# Tuning an antibody against a NOMO1-like protein

The surface this antibody covers is a patch of strands and loops, where charged side chains sit among small nonpolar ones. It belongs to the BOS complex subunit NOMO1-like protein of the gibbon Hylobates moloch.

Target sequence: MGFSVIGRVLNGPEGDGVPEAVVTLNNQIKVKTKADGSFRLENITTGTYTIHAQKEHLYFETVTIKIAPNTPQLADIIATG

Starting antibody Fv: VH: EVQLVESGGGLVQPGGSLRLSCAASGFTVSERSMHWVRQAPGKGLEWVGWIYLEYGYIDYADSVKGRFTISADTSKNTAYLQMNSLRAEDTAVYYCARNGRGFHYWGQGTLVTVSS VL: DIQMTQSPSSLSASVGDRVTITCRASQDDELLVAWYQQKPGKAPKLLIYSTNKLHSGVPSRFSGSGSGTDFTLTISSLQPEDFATYYCQQNSYTPFTFGQGTKVEIK

The predicted pose of the binder on its target:
């Protein structure tokens, strides 16, 4: 049984959400962000995952994250250049 | 330090036009989404519209669509709200706001009164 | 368009009370909600972003929670400076709608 995870993609530490960015989990699950940069991943089980965001003209590093239950909200995914 | 200063409010007749300015400092207006929010006397907050130049987004609330136009001038680091075909119900304090994780930078507001 | 409906519209409370304000979205669109405090004649101030994250400089007595269509702002022990109007907002889909506001008044 999986749970839902929410995250947010930002254009810098003090930046806005990045709309319509593609967020990929373990190179398999893909979602697009909303206007505020938020996204939701469904049916996630406890574990360690790789996650990255893509948007034209922005750079994001791929990040390794640990996901656990209790409706986690991920650390923000922030463009680095 | 981030600052936003609205100007251009005043008294205008119904059917008239007015342009509001939101002068920004401490950031480049093209790199952040800029929002207009209004508040009629004694009423709640109403989102009016936004511009996010970097991604090419401009949009408006239905109540003002077709009458209001949002723009920005990067050389002056200023966002604008052009209000046409004004109605009495457009009477409000107009705020500009910069988004981030939420709207945490707001101007002081400028009053627009639409009255015969 | 997503409507955000706050309840109650107003409430009276004493210093020290626990205050809860609710905000209901018209659709379950996986929203993150922000909360704002506004005092008369002033611009709103951000309290909570991303549903449950406290904005820098905001006292820890403020907290947010919720998911789906139901969101709450809680003030754990009301202080004299907390008498104000509070608004929720969604920023996920245009128009970025606010709730109608909840006025918190002294009893």
């Amino acid at each position: 049984m999986g749970f839902s995870v929410i995250g947010r993609v930002l254009n810098g530490p003090e930046g806005d959400g990045v709309p319509e960015a593609v967020v990929t989990l373990n190179n398999q699950i893909k979602v697009k962000t909303k206007a505020d940069g938020s996204f939701r991943l469904e049916n996630i089980t406890t574990g360690t995952y790789t996650i990255h965001a893509q948007k034209e003209h922005l750079y994001f590093e791929t990040v390794t994250i640990k996901i656990a239950p209790n409706t986690p909200q991920l650390a923000d995914i922030i463009a680095t250049g | 330090e981030v600052q936003l200063v609205e100007s251009g409010g005043g008294l205008v007749q119904p059917g008239g036009s007015l342009r509001l300015s939101c002068a920004a400092s401490g950031f480049t207006v093209s790199e952040r989404s800029m929002h207009w929010v209004r508040q009629a006397p004694g009423k709640g907050l109403e989102w009016v519209g936004w511009i996010y130049l970097e991604y090419g987004y401009i949009d408006y609330a239905d109540s003002v669509k077709g009458r209001f136009t949002i723009s920005a001038d990067t050389s002056k680091n200023t966002a604008y709200l052009q209000m046409n075909s004004l109605r009495a119900e457009d009477t409000a304090v107009y705020y500009c706001a910069r988004n981030g994780r939420g709207f945490h930078y707001w101007g002081q507001g400028t009053l627009v009164t639409v009255s015969s | 368009d997503i409507q955000m409906t706050q309840s109650p519209s107003s409430l009276s409370a004493s210093v020290g009370d626990r205050v809860t304000i609710t905000c209901r979205a018209s659709q379950d669109d996986e929203l993150l909600v922000a909360w704002y405090q506004q005092k008369p004649g002033k611009a709103p101030k951000l309290l909570i972003y991303s549903t449950n994250k406290l904005h820098s400089g905001v006292p820890s007595r403020f907290s947010g929670s919720g998911s789906g269509t139901d969101f709450t702002l809680t003030i754990s022990s009301l202080q004299p400076e907390d008498f104000a109007t509070y608004y929720c907002q969604q920023n996920s889909y245009t128009p970025f709608t606010f709730g109608q506001g909840t006025k918190v008044e002294i009893k």

All structures and binding outcomes here are computed, not measured. Numbering runs sequentially along each chain rather than following an antibody scheme. Binder residues carry VH or VL, and the rest are the target's.

At the start, VH lies along the loop around D16 and P19 and reaches R8, while VL covers K34 to R40. Each candidate is built on the running best and compared with it.

## VH N99→G

Is VH N99→G likely to hurt the interaction? Yes, it is predicted to weaken binding.

This CDR-H3 asparagine only grazes D16, yet the glycine variant has no reliable pose. So light a contact does not explain the loss. The starting design stays.

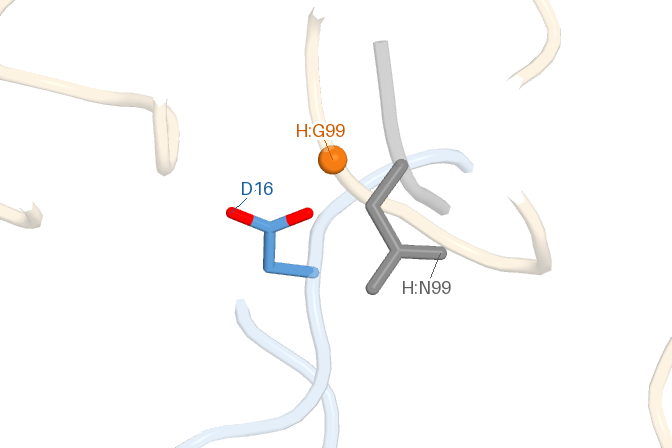
VH N99→G beside D16, with the old side chain in gray, the new in orange and target residues in blue. In every panel, a dashed line is a polar contact in that particular model; a bond that most other predictions lack is treated as absent in the text.

## VL S50→V/S92→E

Is the effect of VL S50→V/S92→E on affinity positive, negative or null? Strongly negative, in the prediction.

VL S50 in CDR-L2 hydrogen-bonds to R8. VL S92 in CDR-L3 rests against K34 and bonds to D36 and the A35 backbone. The variant cannot be placed confidently. Valine lacks the hydroxyl, and glutamate would bring negative charge near D36, so either could be responsible.

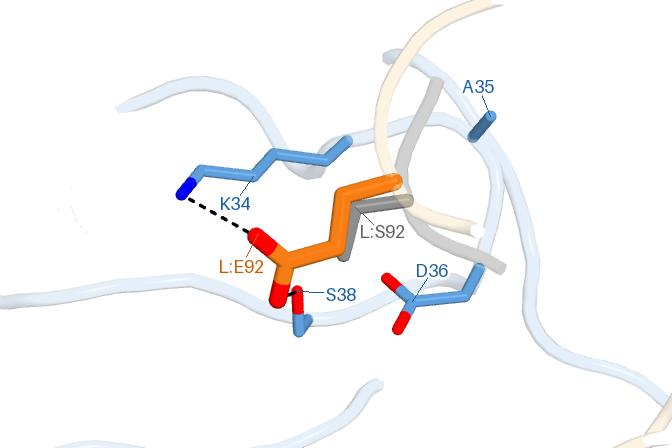
VL S92→E with K34, A35, D36 and S38.

## VH Y55→D / VL Y49→H

True or false: VH Y55→D / VL Y49→H costs some binding. True, modelled binding drops.

VH Y55 in CDR-H2 lies against P19 and K55, whereas framework residue VL Y49 only brushes R8. No dependable pose emerges. Trading the VH ring for a small acid seems the likelier cause, though the pair leaves that open.

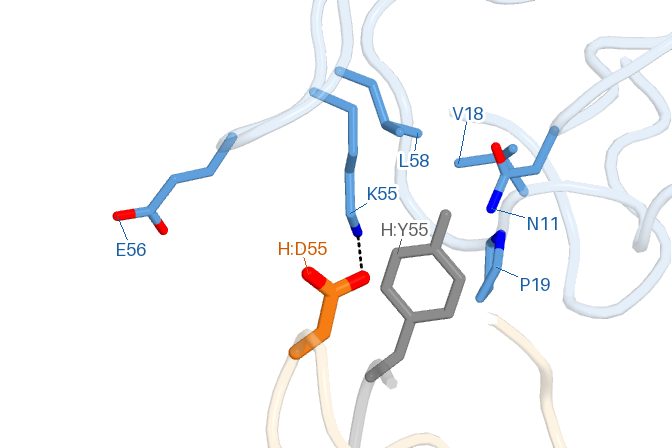
VH Y55→D with V18, P19, K55, E56 and L58.

## VH Y57→K

Where does VH Y57→K stand relative to the running best? Ahead, in predicted binding.

The CDR-H2 tyrosine leans on P19, while the lysine forms a salt bridge with E20. Its long, positive side chain probably suits this acidic spot. Elsewhere, VH Y55 gains contact with V18, and VH N99 settles against D16 with a hydrogen bond. This candidate becomes the running best.

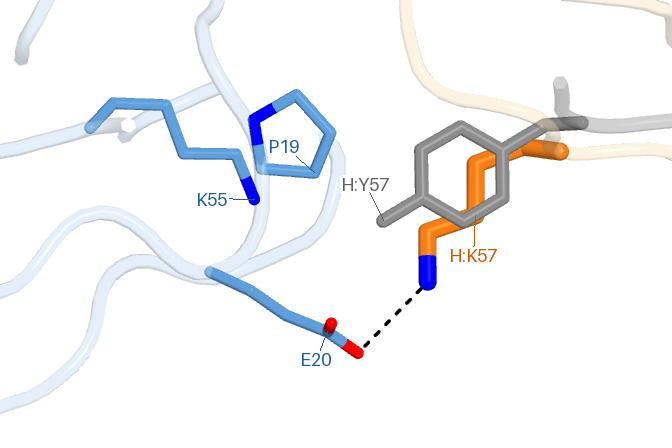
VH Y57→K with P19, E20 and K55.

## VH Y52→R/G100→S

Should we expect VH Y52→R/G100→S to harm binding? Yes, the predicted loss is large.

VH Y52 in CDR-H2 covers D16 and P19 and hydrogen-bonds to N11 and the G17 backbone. VH G100 in CDR-H3 bonds to R8 through its own backbone. Arginine may fit the ring's space poorly, or serine may crowd the loop, but there is no trustworthy pose to check.

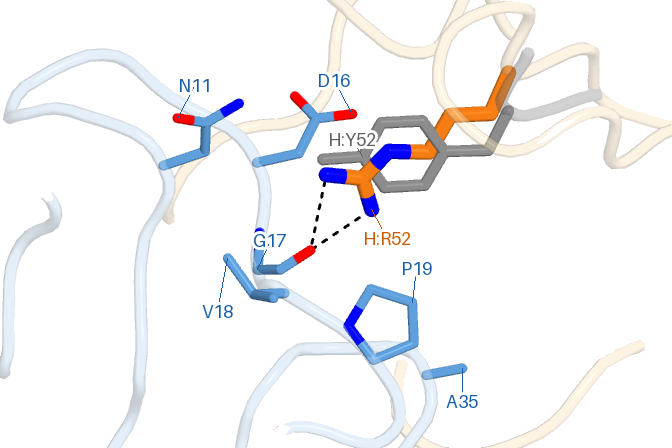
VH Y52→R with N11, D16, G17 and P19.

## VH R32→K/Y55→P

Does VH R32→K/Y55→P move affinity up, down or not at all? Far down, by the computation.

VH R32 in CDR-H1 merely skims the loop around G15, and lysine keeps its charge. VH Y55 now contacts V18, P19 and K55. Proline would remove that aromatic surface and constrain the backbone, making it the stronger suspect, although the variant's placement is uncertain.

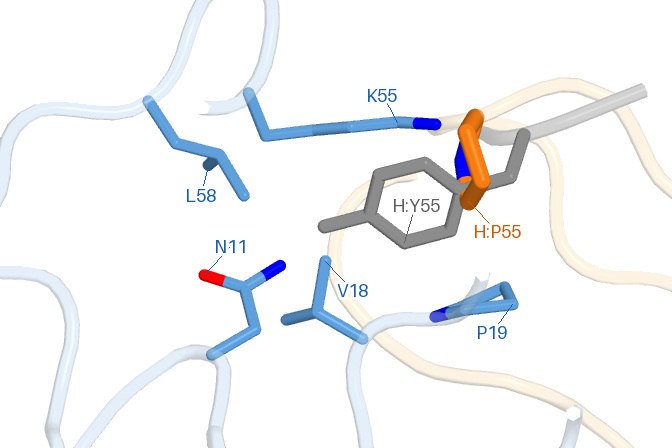
VH Y55→P with V18, P19, K55 and L58.

## VH S33→I / VL Y93→R

True or false: VH S33→I / VL Y93→R sacrifices binding. True, and the modelled cost is heavy.

VH S33 in CDR-H1 hydrogen-bonds to D16 through both backbone and side chain, and VL Y93 in CDR-L3 rests on K34. No convincing complex is found. Isoleucine may crowd the aspartate, while arginine may repel the lysine.

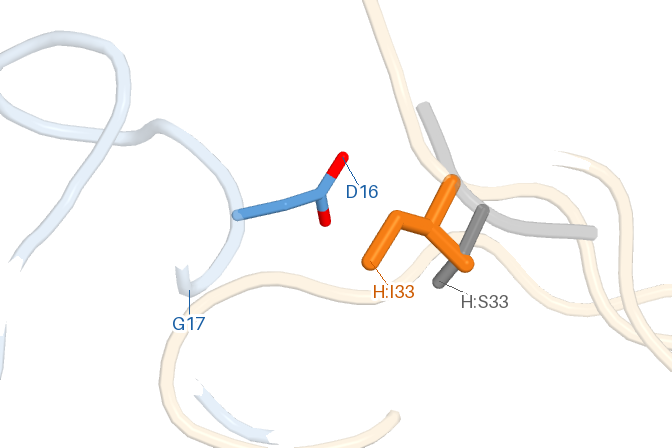
VH S33→I with D16 and G17.

## VH Y55→P / VL Y93→R

How does VH Y55→P / VL Y93→R compare with the running best? It is predicted to fall far behind.

The VH ring over V18, P19 and K55 disappears along with the VL ring on K34, and the pose is unresolved. Both mutations have appeared in other poor candidates, but neither is tested alone.

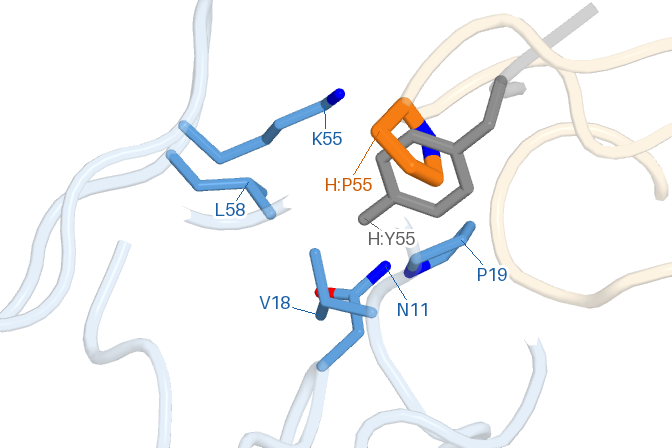
VH Y55→P with N11, V18, P19, K55 and L58.

## VL L31→D/S50→T

Is VL L31→D/S50→T likely to weaken the interaction? Yes, severely, according to the prediction.

VL L31 in CDR-L1 hardly meets K34, while VL S50 hydrogen-bonds to R8. Threonine keeps a hydroxyl and aspartate might attract the lysine, yet no reliable pose results. The contacts do not account for so large a drop.

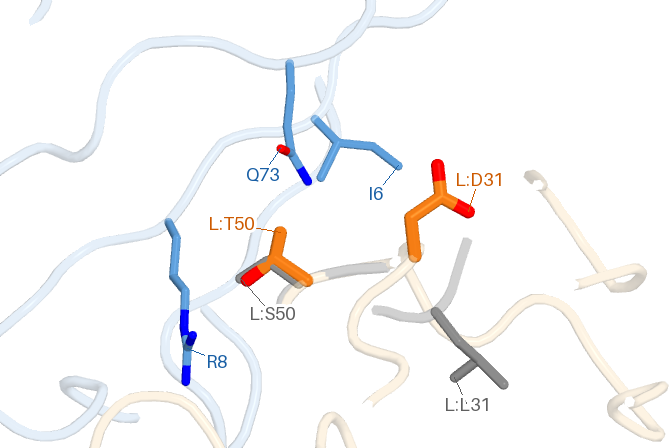
VL L31→D/S50→T laid onto the earlier design's pose, with I6, R8 and Q73.

## VH R101→Q / VL N91→R

Is VH R101→Q / VL N91→R positive, negative or neutral for affinity? Its computed effect is sharply negative.

VH R101 in CDR-H3 bonds to R8 through its backbone, lies on L10, hydrogen-bonds to the P13 backbone and forms a salt bridge with D76. VL N91 in CDR-L3 pairs backbones with D36. The new contacts are uncertain, but glutamine gives up charge and reach, and the VL arginine may be too bulky.

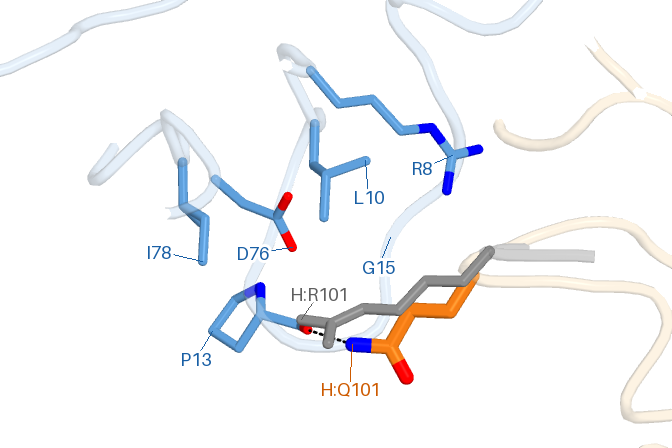
VH R101→Q with R8, L10, P13 and D76.

## VH R32→Y / VL E30→F

True or false: VH R32→Y / VL E30→F gives up some binding. False, it is predicted to gain.

VH Y32 settles against G15, which the arginine only skims. In CDR-L1, VL F30 loses the glutamate's salt bridge with R40 but still lies against that residue and keeps its backbone bond to K34. Flat rings plausibly suit both an exposed glycine and an arginine's flank, though neither mutation can take sole credit. Both are carried forward.

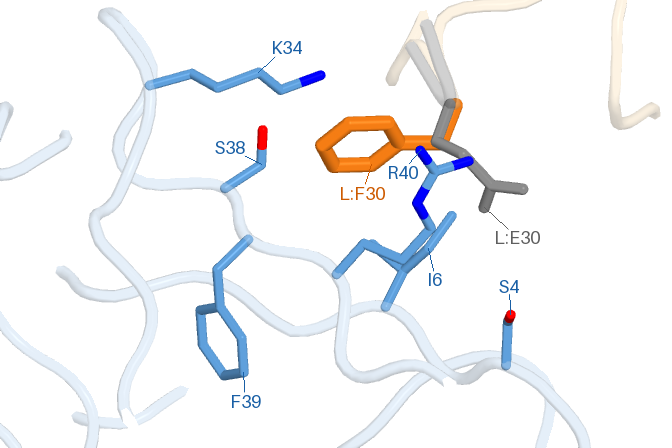
VL E30→F with I6, K34, S38 and R40.

## VH Y55→F/N99→G

Where does VH Y55→F/N99→G land against the running best? Ahead, in modelled binding.

VH F55 keeps V18, P19 and K55 and adds L58, suggesting that this largely nonpolar patch needs no hydroxyl. VH G99 loses the asparagine's hydrogen bond to D16. Nearby, VH Y32 gains a bond to the E14 backbone, VH K57 meets P19, and VH E54 replaces VH E31 in bonding to N11.

VH N99→G is unfavorable alone in the starting design, so either the phenylalanine outweighs it or the changed surroundings accommodate it. Both mutations join the running best.

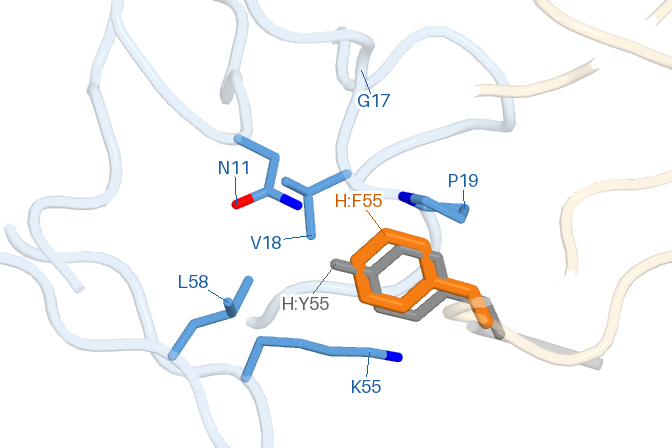
VH Y55→F with V18, P19, K55 and L58.

## VH R101→W / VL N91→Y

Would VH R101→W / VL N91→Y hurt the interaction? Yes, expected binding falls steeply.

The tryptophan touches E14 but abandons the arginine's contacts with R8, L10 and P13. The tyrosine sits against D36 without the backbone bond. VL L32 also loses I6, and VL S50 loses Q73, suggesting that the bulkier pair shifts the wider interface.

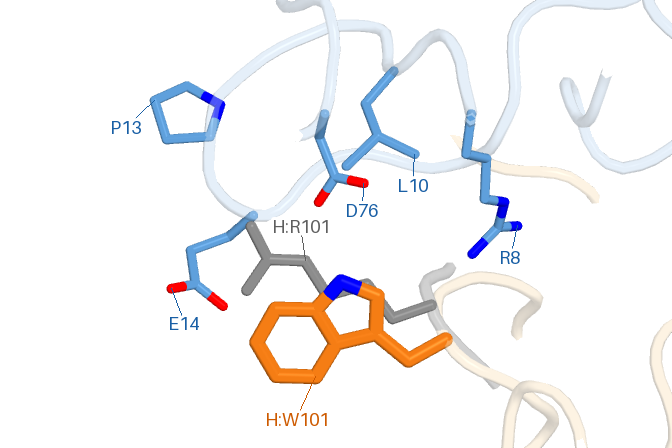
VH R101→W with R8, L10, P13, E14 and D76.

## VH G102→A

Does VH G102→A raise affinity, lower it or leave it alone? It lowers predicted affinity.

Neither residue makes steady contact with the target, so the contacts offer no explanation. Glycine may permit a CDR-H3 shape that an added methyl group disturbs.

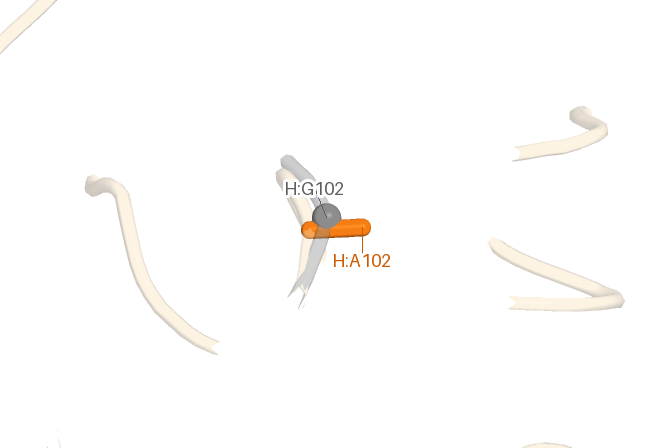
VH G102→A, with no target residue close enough to draw.

## VH Y32→H/R101→Q

True or false: VH Y32→H/R101→Q costs binding. True, and by a wide predicted margin.

The histidine trades E14 and G15 for contact and a hydrogen bond with D16. The glutamine still meets R8 and L10 but misses the P13 backbone. VH G100 also loses its bonds to R8 and D16, and VH W50 leaves A35. The new contacts apparently cannot compensate.

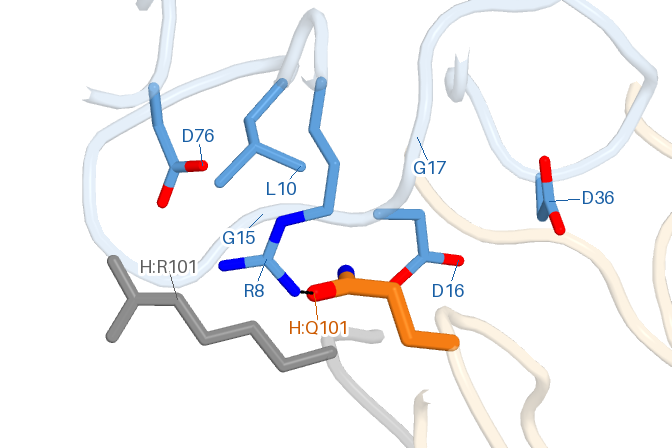
VH R101→Q with R8, L10, D16 and D76.

## VH S33→G / VL Y93→D

Where does VH S33→G / VL Y93→D stand beside the running best? About level, in predicted binding.

The glycine keeps the backbone bond to D16 but lacks the hydroxyl's bond, while the aspartate stays against K34 and adds a salt bridge. Hydrogen bonds from VH R101 and VL S50 to R8, and from VL F30 to K34, disappear. Gains and losses may cancel, and neither mutation is kept.

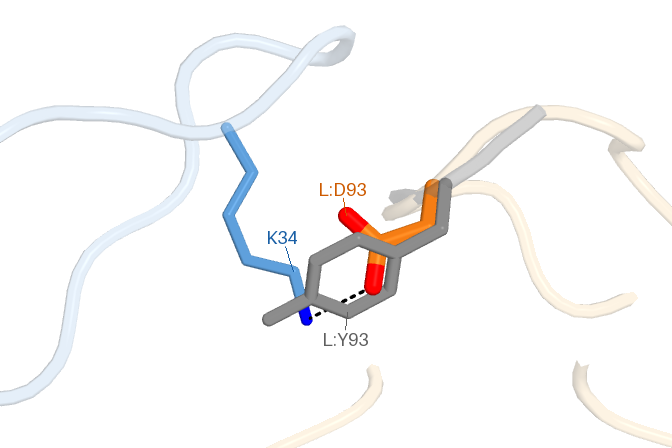
VL Y93→D beside K34.

## What this target wants from a binder

The overall best carries VH R32→Y/Y55→F/Y57→K/N99→G and VL E30→F. It is predicted to bind far better than the start, with a confidently modelled interface.

Final sequence: VH: EVQLVESGGGLVQPGGSLRLSCAASGFTVSEYSMHWVRQAPGKGLEWVGWIYLEFGKIDYADSVKGRFTISADTSKNTAYLQMNSLRAEDTAVYYCARGGRGFHYWGQGTLVTVSS VL: DIQMTQSPSSLSASVGDRVTITCRASQDDFLLVAWYQQKPGKAPKLLIYSTNKLHSGVPSRFSGSGSGTDFTLTISSLQPEDFATYYCQQNSYTPFTFGQGTKVEIK

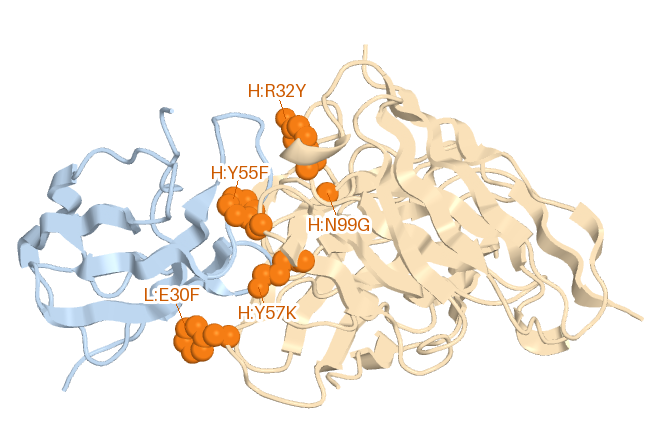
The final complex, with the target in pale blue, the binder in pale orange and side chains that differ from the start as orange spheres.

The predictions favor aromatic rings at VH 55 over V18, P19 and L58, at VH 32 against G15, and at VL 30 against I6 and R40, although all of that evidence comes from paired mutations. The clearest single gain is lysine at VH 57, opposite E20.

They also favor keeping VH Y52 over D16 and P19, and VH R101, flanked by glycines, spanning R8, L10 and P13. Compact hydrogen-bonding residues appear to suit VH 33 beside D16, VL 50 beside R8, and VL 91 and 92 along A35 and D36. Facing K34, VL 93 seems to accept tyrosine or aspartate.

The modelled losses, also mostly from pairs, argue against proline or aspartate at VH 55, replacing VH R101, adding bulk at the compact positions, and placing like charges beside K34 or D36.